This walk-through follows a 91-residue minibinder against a putative two-component system response regulator from the bacterium *Frankia*. Such regulators typically act as switches controlled by phosphorylation. Every structure and every binding outcome described here was computed by a model; none was measured.

Target sequence: MDAPTALVVDDNEMLRALLGRILCAEGFRVSAAGSVEEALLLDAAAHDVLLIDLRLGGRSGADLIDELRRIDPAVTARCLVLTGAAGLDPVPAGLPVVTKPFTADELVAAVREVLRVDRGHGADRRHEADRRHEADGGYEADGGYGADGG

Starting design: MSKKEIFREVVRILAKEGLKPEEYERLGKKLVRRRLASVAARYGAEPMSEDDTDELAEFIDGLRSAAEEGFRLTVRLALDFFDDWYEEVTQ

Co-folded model of the target and the binder:
Amino acid sequence: MDAPTALVVDDNEMLRALLGRILCAEGFRVSAAGSVEEALLLDAAAHDVLLIDLRLGGRSGADLIDELRRIDPAVTARCLVLTGAAGLDPVPAGLPVVTKPFTADELVAAVREVLRVDRGHGADRRHEADRRHEADGGYEADGGYGADGG
Amino acid sequence: MSKKEIFREVVRILAKEGLKPEEYERLGKKLVRRRLASVAARYGAEPMSEDDTDELAEFIDGLRSAAEEGFRLTVRLALDFFDDWYEEVTQ
């Protein structure tokens, strides 16, 4: 069983290290990038969760998300946006956000929610079948949840 | 009391005080020097050198930088991170 992977994209070196330590303690294999370019070189779209700061020096984190969306449209289900300045950078619609200032507990809760929702699409089909009144392997999952795809 | 323990106590004190970015910019290394002197004296240790002060101030400045980016650092996390950092720099 492979540990889940996370990519932290933030231009502050110490913050990257702190976030990496937090996520490692939560069982992730963590990669870190200081820029859009570095994140792309680390194959950002291949990670289970991407934590992307909107402020990345010369380019915006939103630009990175747009690039990743072109590579793999499913990647947005795994993105978590970090934002500190209200209204200064557009927040991509529909993505979960952690607003600065934040704590380690808030970050971890947000990351776990991203993973839970993504896993839940497949797991909800199995859990719904099990919980439908004395559920066992005999029930078929119905629509209402996304197909396992991603 | 070892150098690590003295450093660690200073990190604990400063993290508990909040590592406020604007205040640390004004007081930075002087604040670290004062805290090191106070802790060393409290435990009867030799005064910390300027190299010790520089070393710890660099670490504390990094924590301040993370706080400036809006990360709210708990004392426990600061100490855990210090322990990893200290191990790394004294290998």

The starting design sat against a mostly greasy patch of the target, formed by M14, L15, A17, L18 and I22, with R21 at one edge and the loop residues K100 to T103 at another. The binder met it with helix 3, helix 4 and the loop between them. In that loop, F71 covered much of the greasy patch, while G70 and R72 made backbone hydrogen bonds with target F102. On helix 3, S65 hydrogen-bonded to N12, A66 touched L15, and E69 formed a salt bridge with K100. On helix 4, L77 touched I22, F81 covered M14, A17, L18 and R21, and D84 formed a salt bridge with R21.

Each variant below was compared with the best design so far.

## Variant 1: L36A and F71L

L36, on helix 2, had no steady contact with the target. F71, in the binding loop, touched target L15, L18, L19, I22, F102 and A104. The short version for L36A with F71L: likely far better binding, by prediction. Both mutations were carried forward. L71 kept L15, L18, I22 and F102 but lost L19 and A104. Leucine is smaller than phenylalanine yet still greasy, so it may simply fit this patch better, though L36A could have contributed.

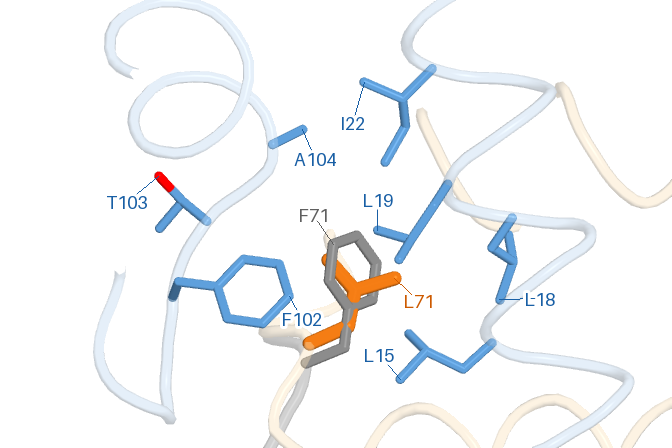
Close-up of F71L, with the old side chain in gray, the new one in orange and target residues, including L15, L18, I22 and F102, in blue. Throughout, dashed lines are the polar contacts of just the one model drawn; the text counts only contacts that most of the models share.

## Variant 2: G62L and L71Y

G62, on helix 3, only grazed target M14. L71 held the greasy contacts just described. In silico, G62L with L71Y should lower affinity for the target by a large margin, so the best design so far stayed as it was. The model gave no trustworthy placement, so new contacts could not be read. Bulk at 62, or a larger, more polar side chain at 71, may have been poorly tolerated; the pair cannot say which.

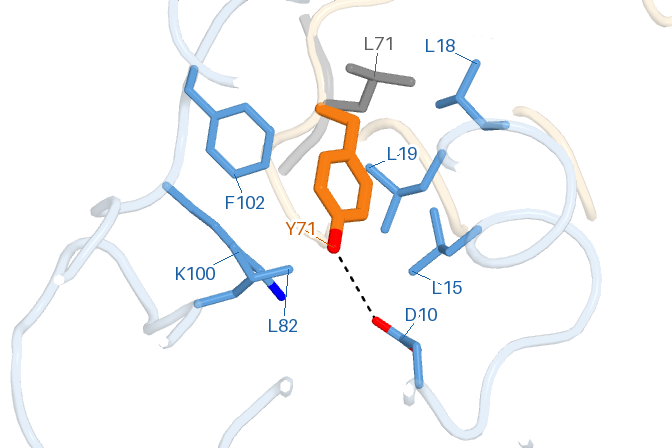
Close-up of L71Y, with target residues including L15, L18, K100 and F102.

## Variant 3: A67Q and E69D

Both residues are on helix 3. A67 had no steady target contact. E69 touched N12, formed a salt bridge with K100, and hydrogen-bonded to K100 through its backbone; its negative charge also lay near target D53. Predicted binding to the target after A67Q and E69D: improved, tentatively. Both mutations were carried forward. D69 kept N12 and the backbone bond but lost the salt bridge, and it now lay near D10 and D11, also negative. Q67 still touched nothing steadily. These contacts do not explain the gain.

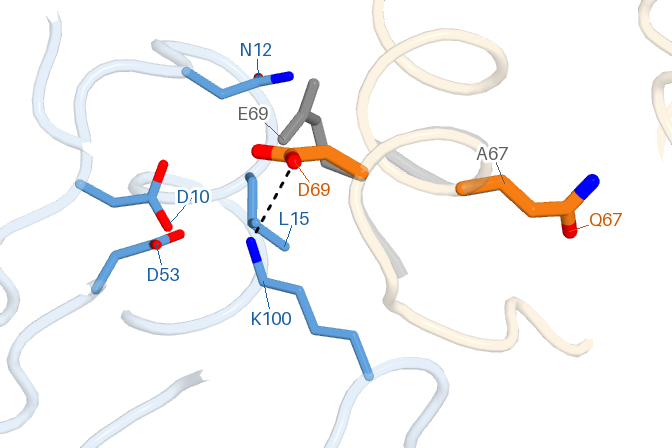
Close-up of E69D and A67Q, with target residues D10, N12, L15, D53 and K100.

## Variant 4: L63Q and G70A

L63, on helix 3, touched target L18. G70, in the loop, shared a backbone hydrogen bond with F102. The short version for L63Q with G70A: likely far worse binding, by prediction, and neither mutation was kept. The predicted pose was too uncertain to show what replaced those contacts. Polar glutamine may suit greasy L18 poorly, but the added methyl group at 70 is an equally open suspect.

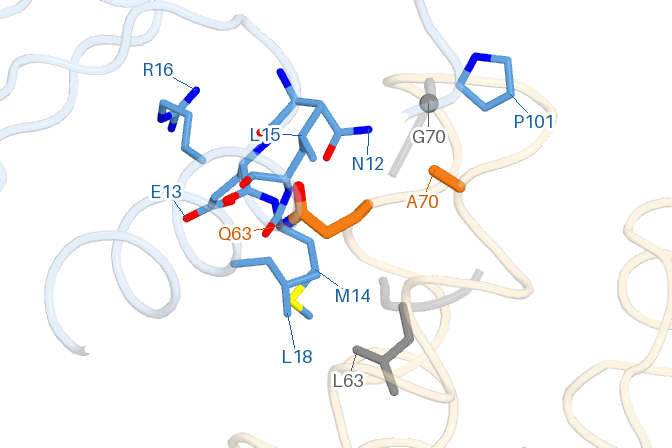
Close-up of L63Q and G70A, laid onto the earlier design's pose, with target residues including N12, M14, L15, L18 and P101.

## Variant 5: R72Y and L77K

R72, in the loop, touched P101, F102 and T103 and shared a backbone hydrogen bond with F102. L77, on helix 4, touched L18 and I22. In silico, R72Y with L77K should lower affinity for the target, and the best design so far was unchanged. Y72 kept the backbone bond but otherwise touched only T103. K77 met A104 instead of L18 and I22. Elsewhere, F81 lost M14 and A17 but gained I22, L73 lost L18, and E88 gained a salt bridge with R21. A charged lysine is probably a poor stand-in for leucine beside greasy residues.

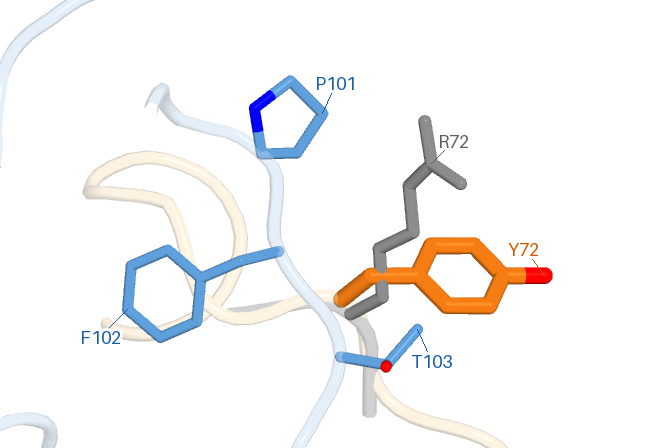
Close-up of R72Y, with target residues P101, F102 and T103.

## Variant 6: G70I and D84E

G70 still shared its backbone bond with F102. D84, on helix 4, touched R21 and formed a salt bridge with it. Predicted binding to the target after G70I and D84E: much reduced, tentatively. Neither mutation was kept, and no dependable pose emerged. Since glutamate keeps the negative charge, the bulk added at 70 is a plausible cause, but not an isolated one.

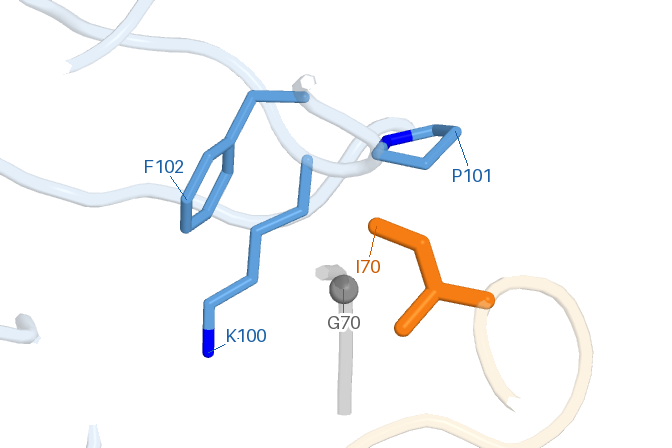
Close-up of G70I, laid onto the earlier design's pose, with target residues K100, P101 and F102.

## Variant 7: G62V and A66Y

These helix 3 residues both faced M14: G62 grazed it, while A66 touched it along with L15. The short version for G62V with A66Y: likely far worse binding, by prediction, so the best design so far stood. The model could not place the variant reliably. Both mutations add bulk where the side chains had been tiny, so crowding is a reasonable guess.

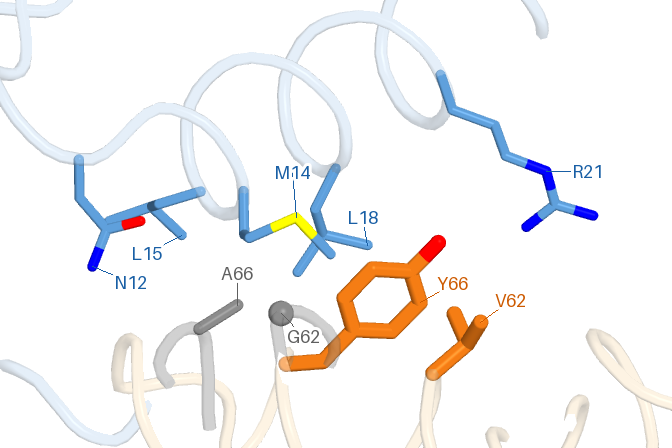
Close-up of A66Y and G62V, with target residues N12, M14, L15, L18 and R21.

## Variant 8: A15M and E55L

A15, on helix 1, and E55, on helix 3, had no steady contact with the target. In silico, A15M with E55L should raise affinity for the target, and both mutations were carried forward. M15 and L55 made no steady target contact either, so the interface offers no explanation for the gain.

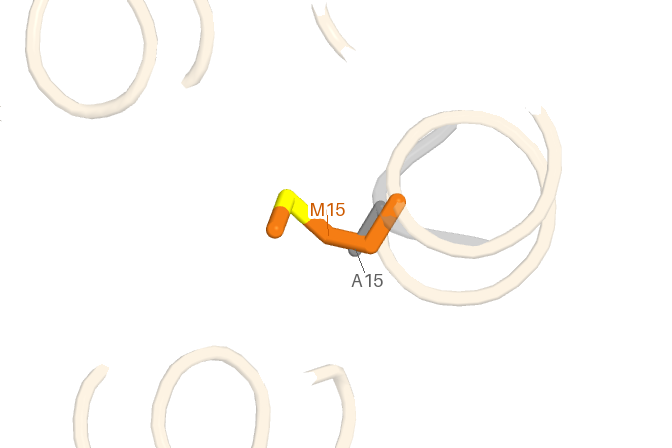
Close-up of A15M, where no target residue is close enough to be drawn.

## Variant 9: G62Y and A66L

G62 and A66 were as before, the first grazing M14 and the second touching M14 and L15. Predicted binding to the target after G62Y and A66L: much reduced, tentatively. Neither mutation was kept. Again the pose was unreliable. Leucine is greasy, like its neighbors, so size may matter more than polarity here, although Y62 could also be responsible.

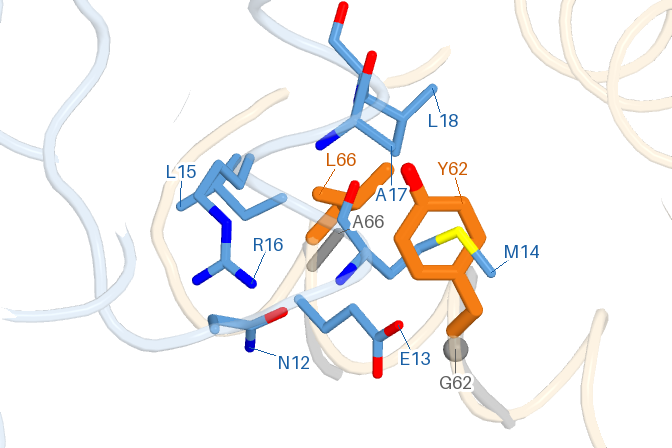
Close-up of A66L and G62Y, laid onto the earlier design's pose, with target residues including N12, M14, L15 and L18.

## Variant 10: L73V and L77R

L73, at the end of the loop, touched L18, and L77 touched I22. The short version for L73V with L77R: likely far worse binding, by prediction, with the best design so far retained. V73 lost its steady target contact, and R77 touched A104 rather than I22. A shorter side chain at 73 and a charged one at 77 may both have weakened the greasy contact.

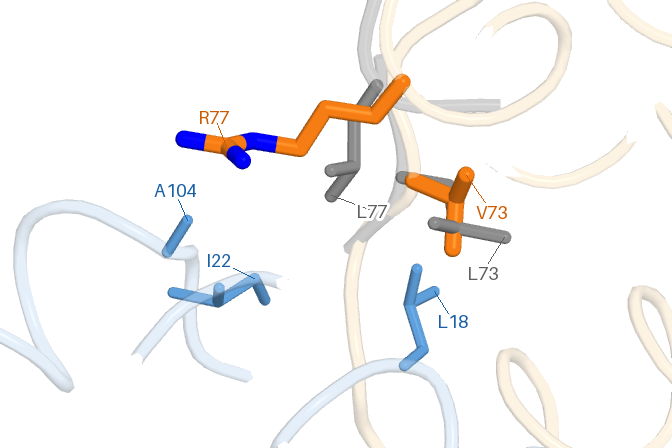
Close-up of L77R and L73V, with target residues L18, I22 and A104.

## Variant 11: S65L and G70I

S65, on helix 3, hydrogen-bonded to N12 through both its side chain and its backbone. G70 held its backbone bond with F102. In silico, S65L with G70I should lower affinity for the target by a large margin, and neither mutation was kept. No dependable pose was available. Leucine's side chain cannot hydrogen-bond to N12, which may have hurt, but G70I clouds the reading.

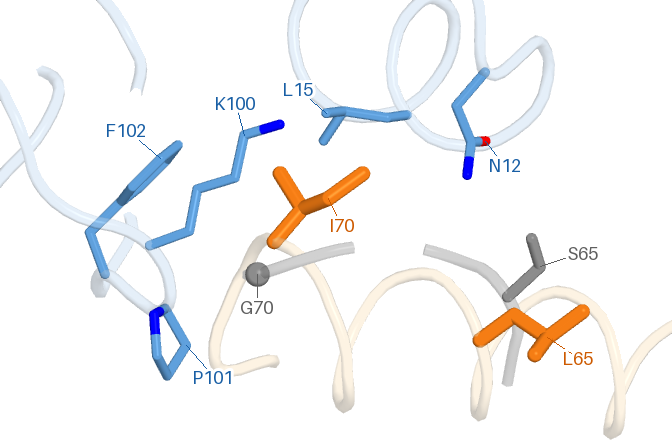
Close-up of G70I and S65L, with target residues N12, L15, K100, P101 and F102.

## Variant 12: D80A and F81Y

Both residues are on helix 4. D80 only grazed R21, while F81 touched M14, A17, L18 and R21. Predicted binding to the target after D80A and F81Y: reduced, tentatively. The best design so far stayed in place. A80 still grazed R21, and Y81 touched the same four residues as F81, so the contacts do not explain the loss. Tyrosine's added hydroxyl group, polar in a mostly greasy setting, is one possibility.

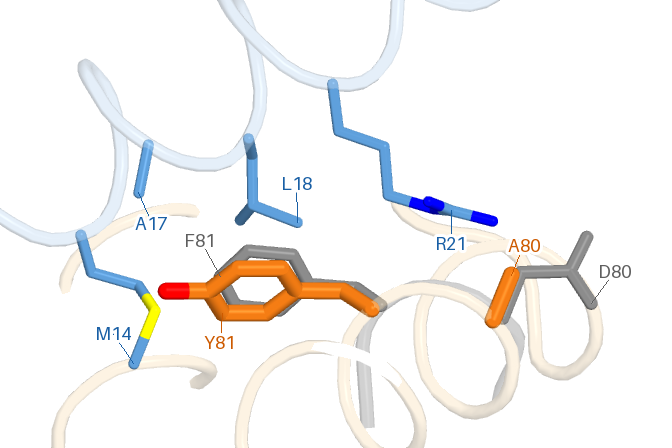
Close-up of F81Y and D80A, with target residues M14, A17, L18 and R21.

## Variant 13: F59L and A66T

F59, on helix 3, touched M14, and A66 touched M14 and L15. The short version for F59L with A66T: likely far worse binding, by prediction, and neither mutation was kept. L59 merely grazed M14. T66 touched L15 and L18 but no longer M14. Contact with M14 had thinned at both positions, perhaps partly because leucine is smaller than phenylalanine.

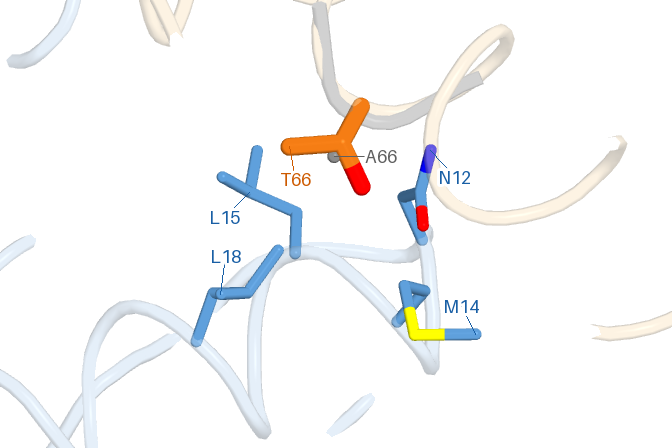
Close-up of A66T, with target residues N12, M14, L15 and L18.

## Variant 14: R72K and F81L

R72 touched P101, F102 and T103 and shared the backbone bond with F102; F81 covered M14, A17, L18 and R21. In silico, R72K with F81L should lower affinity for the target by a large margin, so the best design so far remained. K72 preserved every listed contact of R72, whereas L81 touched only L18. The smaller, non-aromatic side chain at 81 is the likelier cause, though the two were not tested apart.

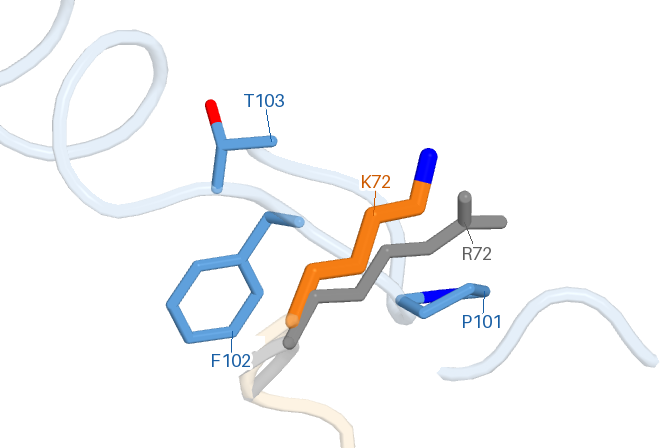
Close-up of R72K, with target residues P101, F102 and T103.

## Variant 15: A66Q and F81L

A66 touched M14 and L15, and F81 had its usual four partners. Predicted binding to the target after A66Q and F81L: much reduced, tentatively. Neither mutation was kept. Q66 gained a hydrogen bond to N12 and contact with L18, but S65 lost its hydrogen bonding to N12, and D69 exchanged N12 for contact with K100. L81 kept M14 and L18 but lost A17 and R21, as might be expected from a smaller side chain.

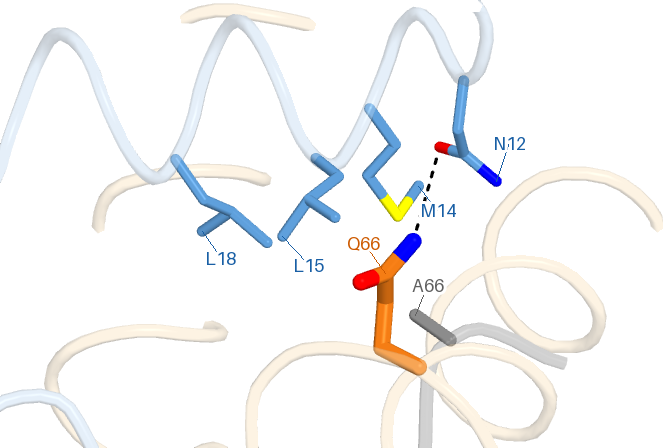
Close-up of A66Q, with the old binder laid onto the new pose and target residues N12, M14, L15 and L18.

## Variant 16: L71I and D80E

L71 touched L15, L18, I22 and F102, and D80 grazed R21. The short version for L71I with D80E: likely worse binding, by prediction, and the best design so far was left alone. I71 kept L15 and F102 but lost L18 and I22, while E80 had no steady target contact. Isoleucine is as greasy as leucine, so its different shape may matter.

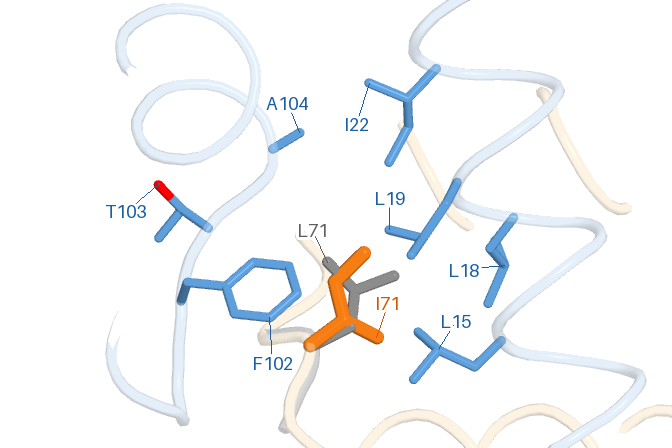
Close-up of L71I, with target residues including L15, L18, I22 and F102.

## Variant 17: D69E and L73G

D69 touched and hydrogen-bonded to N12, made a backbone hydrogen bond to K100, and lay near like-charged D10. L73 touched L18. In silico, D69E with L73G should lower affinity for the target by a large margin, and neither mutation was kept. E69 regained the salt bridge with K100 but lost the hydrogen bond to N12. G73 made no steady target contact; glycine has no side chain with which to cover L18, a likely part of the loss.

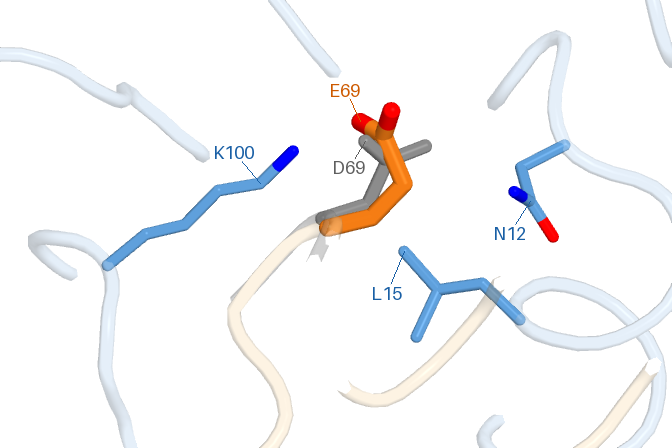
Close-up of D69E, with target residues N12, L15 and K100.

## The final design

The overall best was the design from variant 8. It carried A15M, L36A, E55L, A67Q, E69D and F71L, and was predicted to bind far better than the starting design, with a confidently modeled interface.

Final design: MSKKEIFREVVRILMKEGLKPEEYERLGKKLVRRRAASVAARYGAEPMSEDDTDLLAEFIDGLRSAQEDGLRLTVRLALDFFDDWYEEVTQ

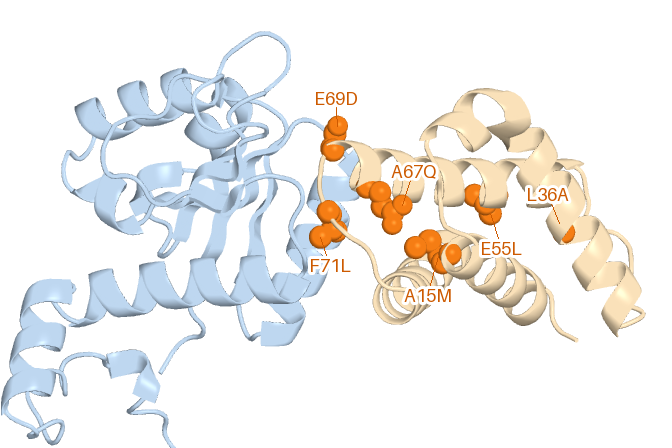
The whole final complex, with the target in pale blue, the binder in pale orange and the side chains that differ from the start as orange spheres.

## What this target wants from a binder

The predictions favor a greasy core ringed by a few polar contacts. At the core, binder position 71 did best as leucine, with phenylalanine, tyrosine and isoleucine all in weaker designs. Leucine was also favored at 73 and 77, facing L18 and I22; avoid shortening the first or charging the second. Position 81 favored phenylalanine, since both leucine and tyrosine came with losses. F59 and L63 appear to help cover M14 and L18, though each was tested only once.

Small residues were favored where helix 3 lies close to the target: every replacement tried at G62 and A66 accompanied a large predicted loss. G70 showed the same pattern, so its backbone bond with F102 seems best left undisturbed.

Around the rim, the predictions favor serine at 65 for N12, aspartate at 69 for N12 and K100, arginine at 72 beside P101 to T103, and a negative charge at 84 for R21. The evidence is thinner here. Position 69 shows that a salt bridge alone does not guarantee a better prediction.

Every variant changed two residues at once, so these are preferences rather than isolated effects. Some gains also came with mutations that touched nothing on the target, and the contacts cannot say why.